# Reading a minibinder interface on a YraN family protein

The target is a YraN family protein from bacteria, and the binder is a 91-residue minibinder.

Target sequence: MNRTQKGKLIEKKAQDIIAQEGYWIEKARCAKYQAQDLFGCWDLVAVGKKEILFIQVSSERFSSRSRSDQERMFAFPRPPHTSKEYWRWNEKSNKFEITTI

Starting binder sequence: QLSEEALSAVSPPAREVLIKIYREAMSKVSPVLEDVDDLSDDERKEKLKIVGKNARDARDAVDKYKLSDDDKAKVKLILRQEFLKNIQKIY

Co-folded model of the target and the binder:
Amino acid sequence: MNRTQKGKLIEKKAQDIIAQEGYWIEKARCAKYQAQDLFGCWDLVAVGKKEILFIQVSSERFSSRSRSDQERMFAFPRPPHTSKEYWRWNEKSNKFEITTI
Amino acid sequence: QLSEEALSAVSPPAREVLIKIYREAMSKVSPVLEDVDDLSDDERKEKLKIVGKNARDARDAVDKYKLSDDDKAKVKLILRQEFLKNIQKIY
């Protein structure tokens, strides 16, 4: 399975988990040859009745991302009743390592 | 278990609601988490259905209590954070 297929698979895993929790989900959309994260940072936005989740899904550890990416995610506003979450897929354990930003 | 930080982040009435809802949800979730080694894909999906449904039901239960809208939202966010820990045990 190539890297693009692996990326789509782990994003689908995350979407399925979040959907089981009852959130409305919007995904980042890719234009041809132009990937556009939501607000430049997020793969998924999940909307609940009183809360909003901003989620980046990756096989990379957060610490391994570029400083620019890390700073963008940290700088993204966190208004009341929101959560910024990094979902790292660990292939060895077949589990997400999930942290809040 | 709910951390002292989580409990201190909400008003006393909201704290009582948080504890009651979390306890009820975990009574249904804890048995599912007792056997999470070497899960097949189908077993993992089934456990996630149970955890996800209980996470949703827990947040919906908050709305039934007499709390401010701000307190309801805070309790829901804390419940979300606690259920992330449970999700990690399955995946």

Every structure and every binding effect described here was computed, not measured.

## Helices 3 and 4 against the target's Glu21, Ile17 and His81

The first candidate carried R59P and D70E. Arg59, in the binder's helix 3, hydrogen-bonded to the backbone of the target's Glu21 and to Tyr23, packed on Tyr23 and formed a salt bridge with the target's Glu51. Asp70, in helix 4, hydrogen-bonded to the target's His81. Modeling suggested that, upon R59P and D70E, the binder lost much of its affinity for the target, and the starting design remained the working design. No reliable placement emerged for either new residue. D70E kept its charge, whereas proline removed a positive charge and tends to disrupt helices, so R59P is the likelier culprit, though the pair was not separated.

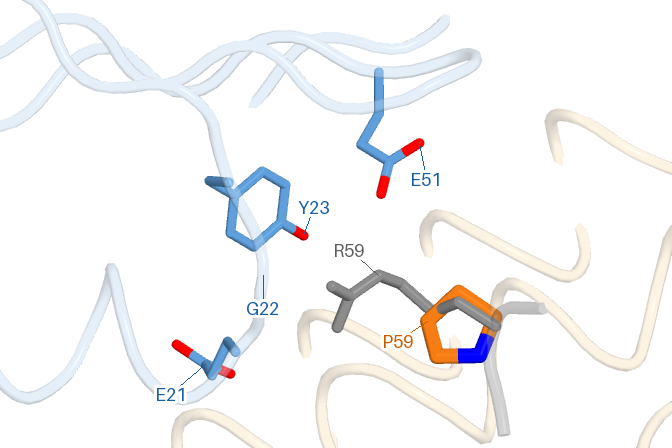
Close-up of R59P laid onto the earlier design's pose, with the old side chain in gray, the new one in orange and the target's Glu21, Gly22, Tyr23 and Glu51 in blue. Throughout, dashed lines are the polar contacts of just the one model drawn; the text counts only contacts that most of the models share.

The next candidate combined R56K and R80F. Arg56, in helix 3, packed on the target's Glu21 and Gly22. Arg80, in helix 4, formed salt bridges with the target's Glu21 and Glu85 and packed on Tyr23 and Leu53. Versus the working design, R56K with R80F was predicted to bind far worse, and it was dropped. The model gave no trustworthy pose. Phenylalanine cannot pair with two acidic residues, which probably contributed, while R56K at least preserved the charge.

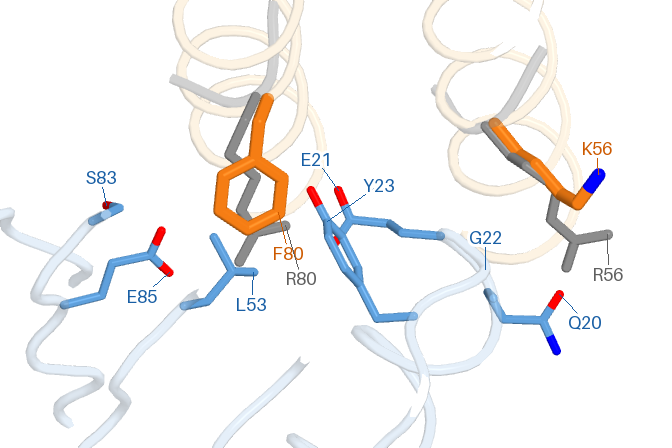
Close-up of R56K and R80F laid onto the earlier design's pose, near the target's Gln20, Glu21, Gly22, Tyr23, Leu53 and Glu85.

K49T and I87D came next. Lys49, in helix 3, made only marginal contact with the target's Gln20, while Ile87, in helix 4, packed on the target's Ile17. The K49T, I87D variant was annotated, by prediction, as strongly affinity-lowering, so the working design stood. The new side chains could not be placed with confidence. A charged aspartate is a poor partner for a greasy isoleucine, which may explain much of the loss.

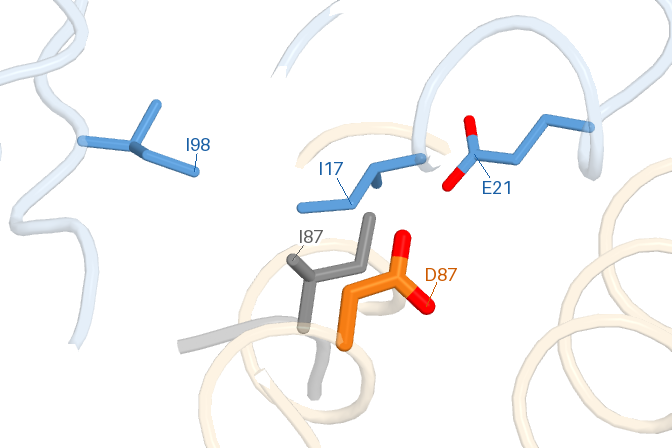
Close-up of I87D, with the target's Ile17, Glu21 and Ile98.

Another candidate paired D70H with A73Q, both in helix 4. Asp70 hydrogen-bonded to the target's His81, and Ala73 packed on the target's Lys50 and His81. The modeling suggested that D70H and A73Q, versus the working design, greatly loosened binding to the target, and neither was kept. The interface was not resolved well enough to read new contacts. D70H gave up a negative charge and A73Q put a larger, polar side chain where a small one had sat; either could have hurt.

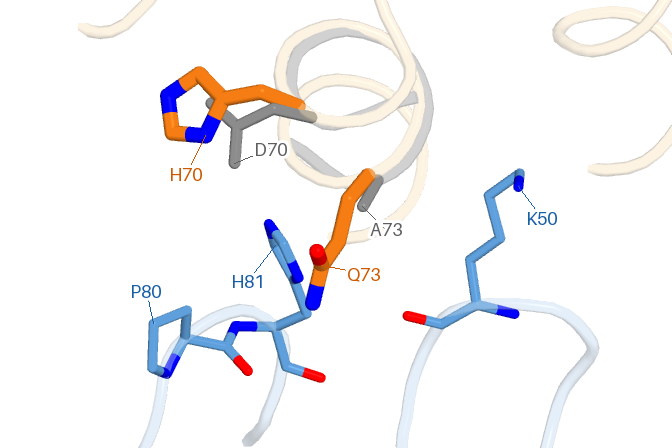
Close-up of D70H and A73Q laid onto the earlier design's pose, with the target's Lys50, Pro80 and His81.

## Helix 4 and the binder's C-terminal end

A55Q and L77K were then tried together. Ala55, in helix 3, lay at the edge of contact with the target's Glu21; Leu77, in helix 4, packed on the target's His81 and Thr82. If the binder were edited by A55Q and L77K, it was predicted to bind the target more strongly, and both mutations were carried forward.

The new residues did little directly: Gln55 had no steady contact and Lys77 only grazed the target's Thr100. Instead, the pose shifted. Arg59 gained a salt bridge with the target's Glu21 and Asp63 gained one with Lys50, while Asp69 lost its own salt bridge with Lys50, Leu48 its packing on Ile17 and Arg59 its packing on Tyr23. Lys76 now sat near the like-charged Lys50. The better charge pairing around Arg59 may account for the gain, but the contacts do not settle it.

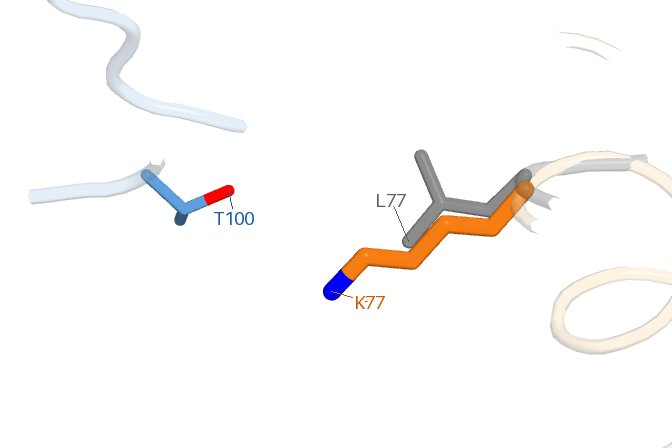
Close-up of L77K, with the old binder laid onto the new pose, near the target's Thr100.

From this new working design, R56Q and Y91Q were tested. In the shifted pose, the side chain of Arg56 hydrogen-bonded to the backbone of the target's Gln20 and packed on Glu21. Tyr91, in the C-terminal loop, packed on the target's Lys13 and Ile17. With R56Q and Y91Q, the predicted affinity of the binder for the target fell sharply, and both were discarded. No dependable pose was available. R56Q removed a positive charge beside an acidic residue, a plausible weakness, but the pair leaves the blame open.

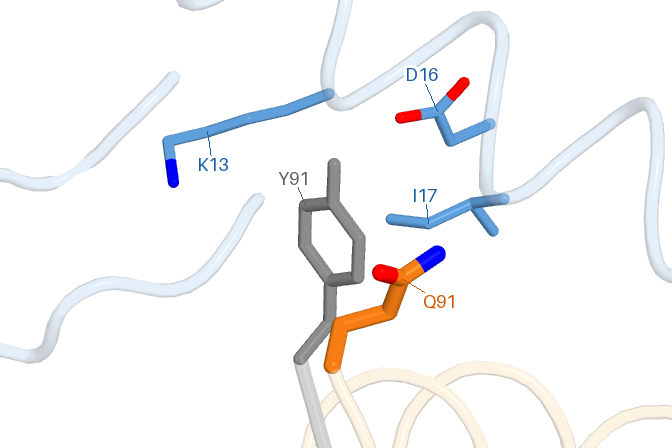
Close-up of Y91Q, with the target's Lys13, Asp16 and Ile17.

G52F and Y91F formed the following candidate. Gly52, in helix 3, only brushed the target's Gln20, and Tyr91 still packed on Lys13 and Ile17. Modeling suggested that, upon G52F and Y91F, the binder lost a great deal of affinity for the target; the working design was unchanged. Its new contacts could not be read reliably. Y91F kept the aromatic ring, so the bulk added at the small Gly52 is a reasonable suspect.

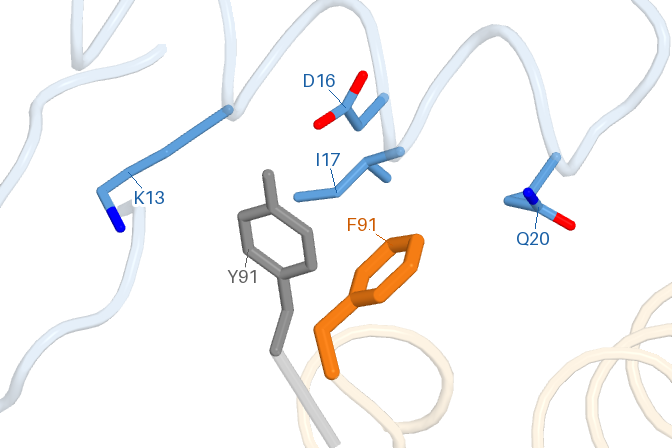
Close-up of Y91F, with the target's Lys13, Asp16, Ile17 and Gln20.

Next came K77E and R80Q, both in helix 4. Lys77 grazed the target's Thr100, while Arg80 packed on Glu21 and formed salt bridges with Glu21 and Glu85. Versus the working design, K77E with R80Q was predicted to bind far worse and went no further. The model did not settle on a pose. Glutamine is polar but uncharged, so it could not replace those salt bridges, which probably mattered more than the peripheral change at 77.

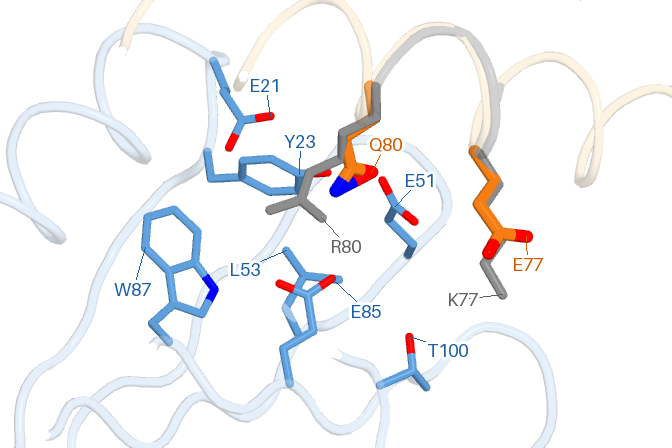
Close-up of K77E and R80Q laid onto the earlier design's pose, with the target's Glu21, Tyr23, Glu51, Leu53, Glu85, Trp87 and Thr100.

## Leu48, Arg56 and Arg80 around the target's Gln20 and Glu21

L48Y and R56T altered two helix 3 residues. Leu48 packed on the target's Gln20, next to Arg56 with its hydrogen bond to the Gln20 backbone and its packing on Glu21. The L48Y, R56T variant was annotated, by prediction, as strongly affinity-lowering, and the working design was retained. Neither replacement had a credible modeled position. Threonine is short and uncharged, so it likely could not do arginine's work beside Glu21; the effect of L48Y remains unseparated.

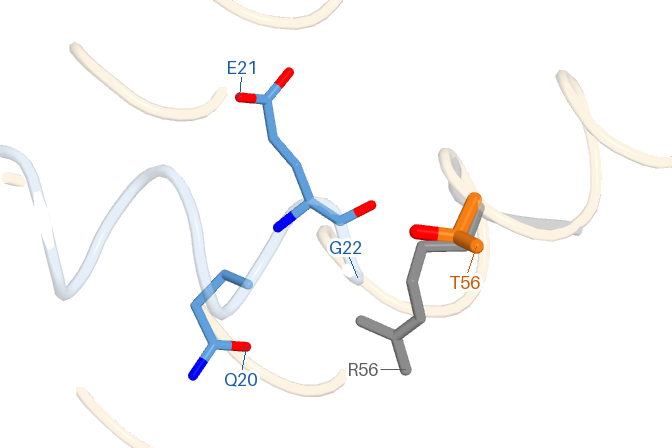
Close-up of R56T laid onto the earlier design's pose, with the target's Gln20, Glu21 and Gly22.

D60S and L84K followed. Asp60, in helix 3, formed a salt bridge with the target's Lys49, and Leu84, in helix 4, packed on the target's Glu21. The modeling suggested that D60S and L84K, versus the working design, greatly loosened binding to the target, so both were rejected. The pose was too uncertain to interpret. Serine cannot supply aspartate's charge for Lys49, a likely part of the loss. L84K is harder to judge, since lysine could in principle suit Glu21.

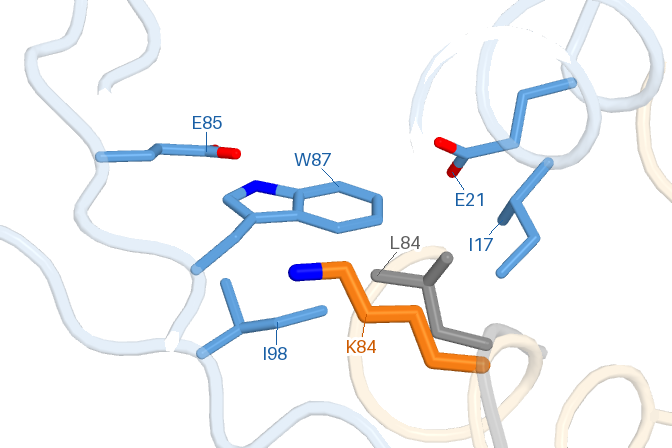
Close-up of L84K laid onto the earlier design's pose, with the target's Ile17, Glu21, Glu85, Trp87 and Ile98.

R56Q returned, this time with R80L. Arg56 and Arg80 both lay against the target's Glu21, with Arg80 also paired to Glu85. If the binder were edited by R56Q and R80L, it was predicted to bind the target far less strongly, and the working design stayed in place. No firm interface was modeled. Two positive charges facing acidic residues were lost together, which fits the drop without dividing it between them.

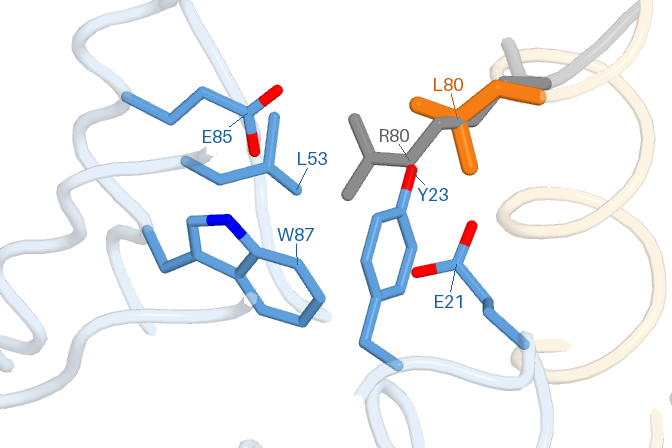
Close-up of R80L laid onto the earlier design's pose, with the target's Glu21, Tyr23, Leu53, Glu85 and Trp87.

A further candidate joined L48M to R80Y. Leu48 packed on the target's Gln20, and Arg80 held its salt bridges with Glu21 and Glu85. With L48M and R80Y, the predicted affinity of the binder for the target dropped steeply, and neither was kept. Again, the placement was unreliable. L48M is a mild, nonpolar exchange, whereas tyrosine lacks arginine's positive charge, making R80Y the more probable problem.

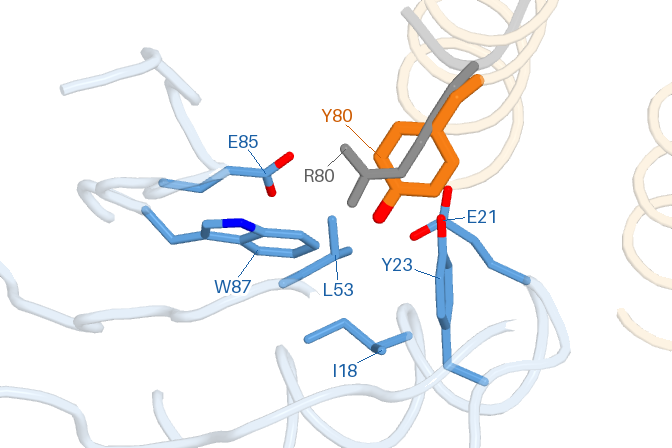
Close-up of R80Y laid onto the earlier design's pose, with the target's Ile18, Glu21, Tyr23, Leu53, Glu85 and Trp87.

## Gln88 and the target's Lys95 and Phe96

K49Y and Q88Y were examined together. Lys49 barely reached the target's Gln20. Gln88, in helix 4, packed on the target's Lys95 and Phe96, and its side chain hydrogen-bonded to the backbone of Phe96. Modeling suggested that, upon K49Y and Q88Y, the binder lost much of its affinity for the target; the working design was unaltered. Its contacts could not be assigned. The bulky ring may have fitted poorly where glutamine had sat, but K49Y could also have contributed.

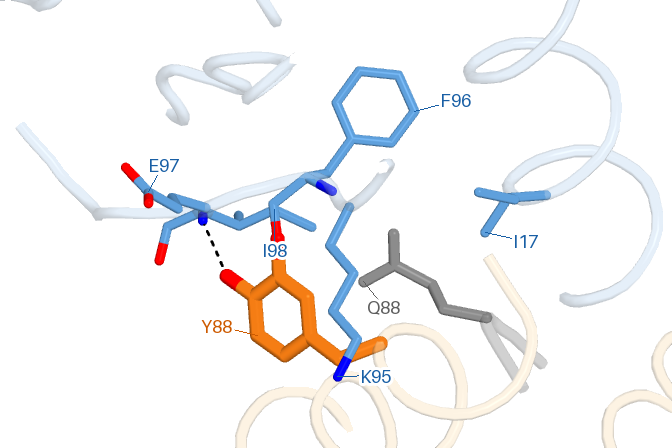
Close-up of Q88Y, with the target's Ile17, Lys95, Phe96, Glu97 and Ile98.

L48Y then reappeared beside Q88N. Leu48 packed on the target's Gln20, and Gln88 kept its packing and hydrogen bond at Lys95 and Phe96. Versus the working design, L48Y with Q88N was predicted to bind far worse, and both were set aside. No convincing pose was found. Asparagine has the same amide group on a shorter side chain, so reach may matter at 88, although L48Y clouds that reading.

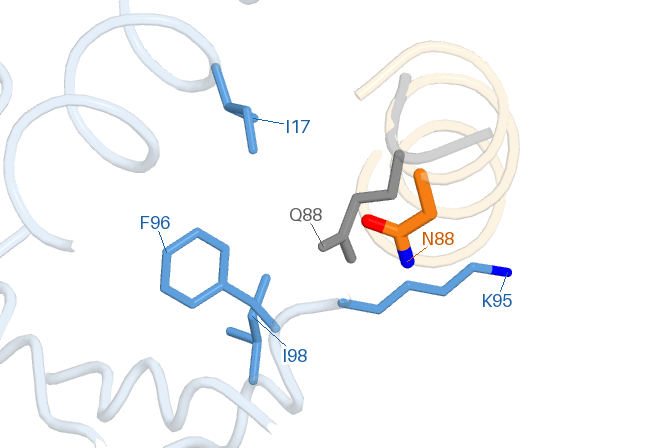
Close-up of Q88N laid onto the earlier design's pose, with the target's Ile17, Lys95, Phe96 and Ile98.

## Position 76, the C-terminal loop and the rest of helix 4

K76G was combined with a second appearance of Y91Q. Lys76, in helix 4, sat near the target's like-charged Lys50; Tyr91 packed on Lys13 and Ile17. The K76G, Y91Q variant was annotated, by prediction, as strongly affinity-enhancing, and both mutations were carried forward. Gly76 made no steady contact, Gln91 packed on the target's Asp16, and the backbone of Arg59 gained a hydrogen bond to Lys50. Relief of the repulsion at Lys50 is a likely contributor, though the two mutations were not isolated.

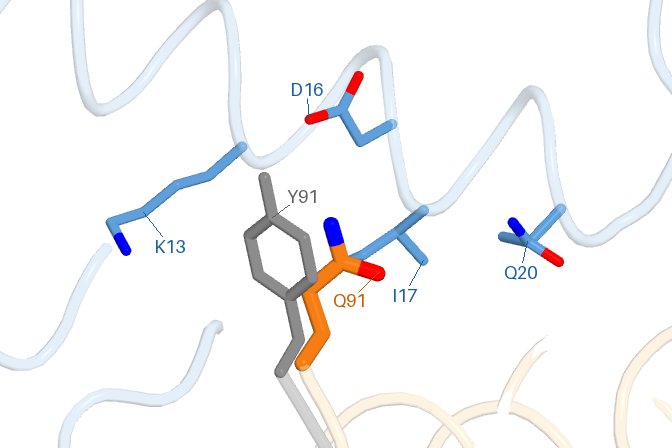
Close-up of Y91Q, with the target's Lys13, Asp16, Ile17 and Gln20.

On this updated working design, L84F and Q88I were introduced. Leu84 packed on the target's Glu21; Gln88 packed on Ile17, Lys95 and Phe96 and hydrogen-bonded to the Phe96 backbone. The modeled complex suggested that L84F and Q88I, versus the working design, greatly loosened binding to the target, and they were not adopted.

Phe84 actually touched more of the target: Ile17, Glu21, Leu53, Trp87 and Ile98. Ile88, however, kept only Lys95, and Arg59 lost its hydrogen bond to Tyr23 and its salt bridge with Glu51, while gaining a hydrogen bond to the Glu21 backbone. Arg80 exchanged packing on Glu21 for packing on Tyr23 and Glu51. The added nonpolar contact probably did not repay the lost polar ones.

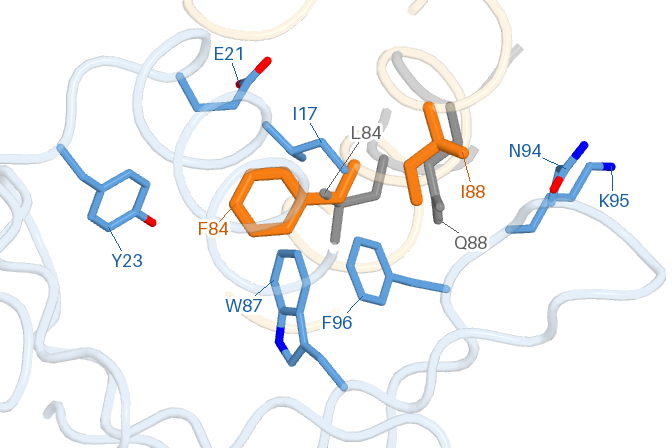
Close-up of L84F and Q88I, with the target's Ile17, Glu21, Tyr23, Trp87, Asn94, Lys95 and Phe96.

G52L and Q88F were the next pair. Gly52 skimmed the target's Gln20, and Gln88 held its place at Ile17, Lys95 and Phe96. If the binder were edited by G52L and Q88F, it was predicted to bind the target far less strongly, so the working design persisted. The model offered no secure contacts. Phenylalanine's side chain cannot hydrogen-bond to the Phe96 backbone as glutamine's did, a probable cost, with added bulk at 52 a possible second one.

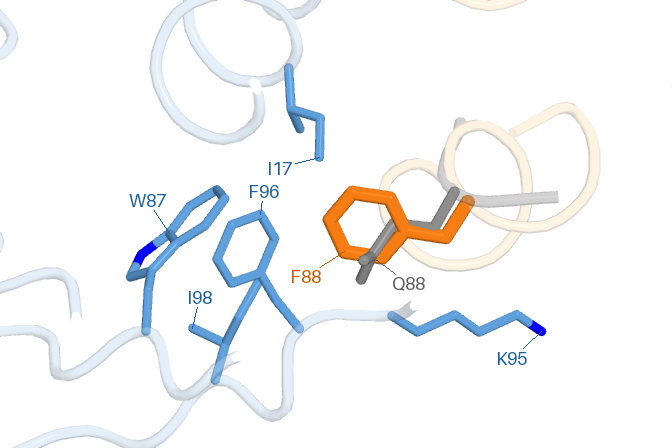
Close-up of Q88F laid onto the earlier design's pose, with the target's Ile17, Trp87, Lys95, Phe96 and Ile98.

D60F and Q91R made up another candidate. Asp60 formed its salt bridge with the target's Lys49, and Gln91 packed on Asp16. With D60F and Q91R, the predicted affinity of the binder for the target fell, plainly but less drastically than in many other candidates, and neither was retained. Phe60 had no steady contact, Arg91 packed on the target's Asn94 instead of Asp16, and the Arg59 backbone lost its hydrogen bond to Lys50. Losing the negative charge opposite Lys49 likely contributed.

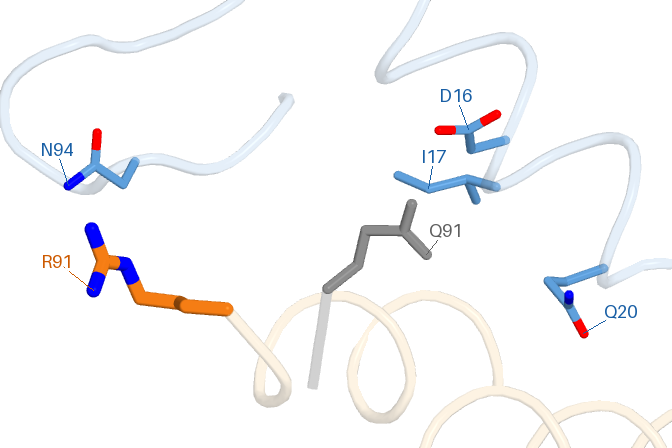
Close-up of Q91R, with the target's Asp16, Ile17, Gln20 and Asn94.

## The final design and what this target wants

The best design overall carried A55Q, K76G, L77K and Y91Q, and was predicted to bind far better than the start.

Final binder sequence: QLSEEALSAVSPPAREVLIKIYREAMSKVSPVLEDVDDLSDDERKEKLKIVGKNQRDARDAVDKYKLSDDDKAKVGKILRQEFLKNIQKIQ

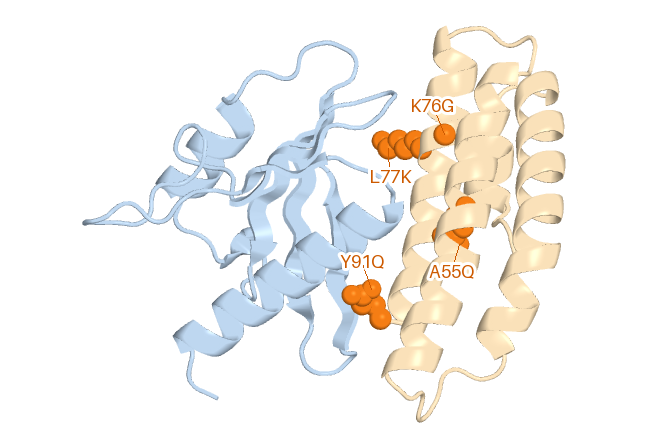
The whole final complex, with the target in pale blue, the binder in pale orange and the side chains that differ from the start as orange spheres.

The predictions favor a binder that matches the target's charges. Arginines at 56, 59 and 80 serve the region around Glu21, with Arg59 also reaching Glu51 and Arg80 reaching Glu85. Every replacement tried at these positions scored far worse, even R56K, though always alongside another mutation. Aspartates at 60 and 63 pair with Lys49 and Lys50; both changes at 60 were unfavorable, while 63 was never tested. Lysine at 76 is best avoided, given its nearness to Lys50.

Nonpolar side chains appear to suit 84 and 87, where leucine lies against Glu21 and isoleucine against Ile17. More bulk is not automatically better, as L84F showed in company with Q88I. Leucine at 48 and glycine at 52 are the safer choices, but their replacements were never isolated. At 88, glutamine seems preferred for combining packing with a hydrogen bond to the Phe96 backbone; tyrosine, asparagine, isoleucine and phenylalanine all accompanied large predicted losses.

Glutamine at 91 shows why context matters: it appeared in a much weaker candidate with R56Q and a much stronger one with K76G. Single mutations would be needed to assign those effects, and experiments to learn whether any of these designs binds at all.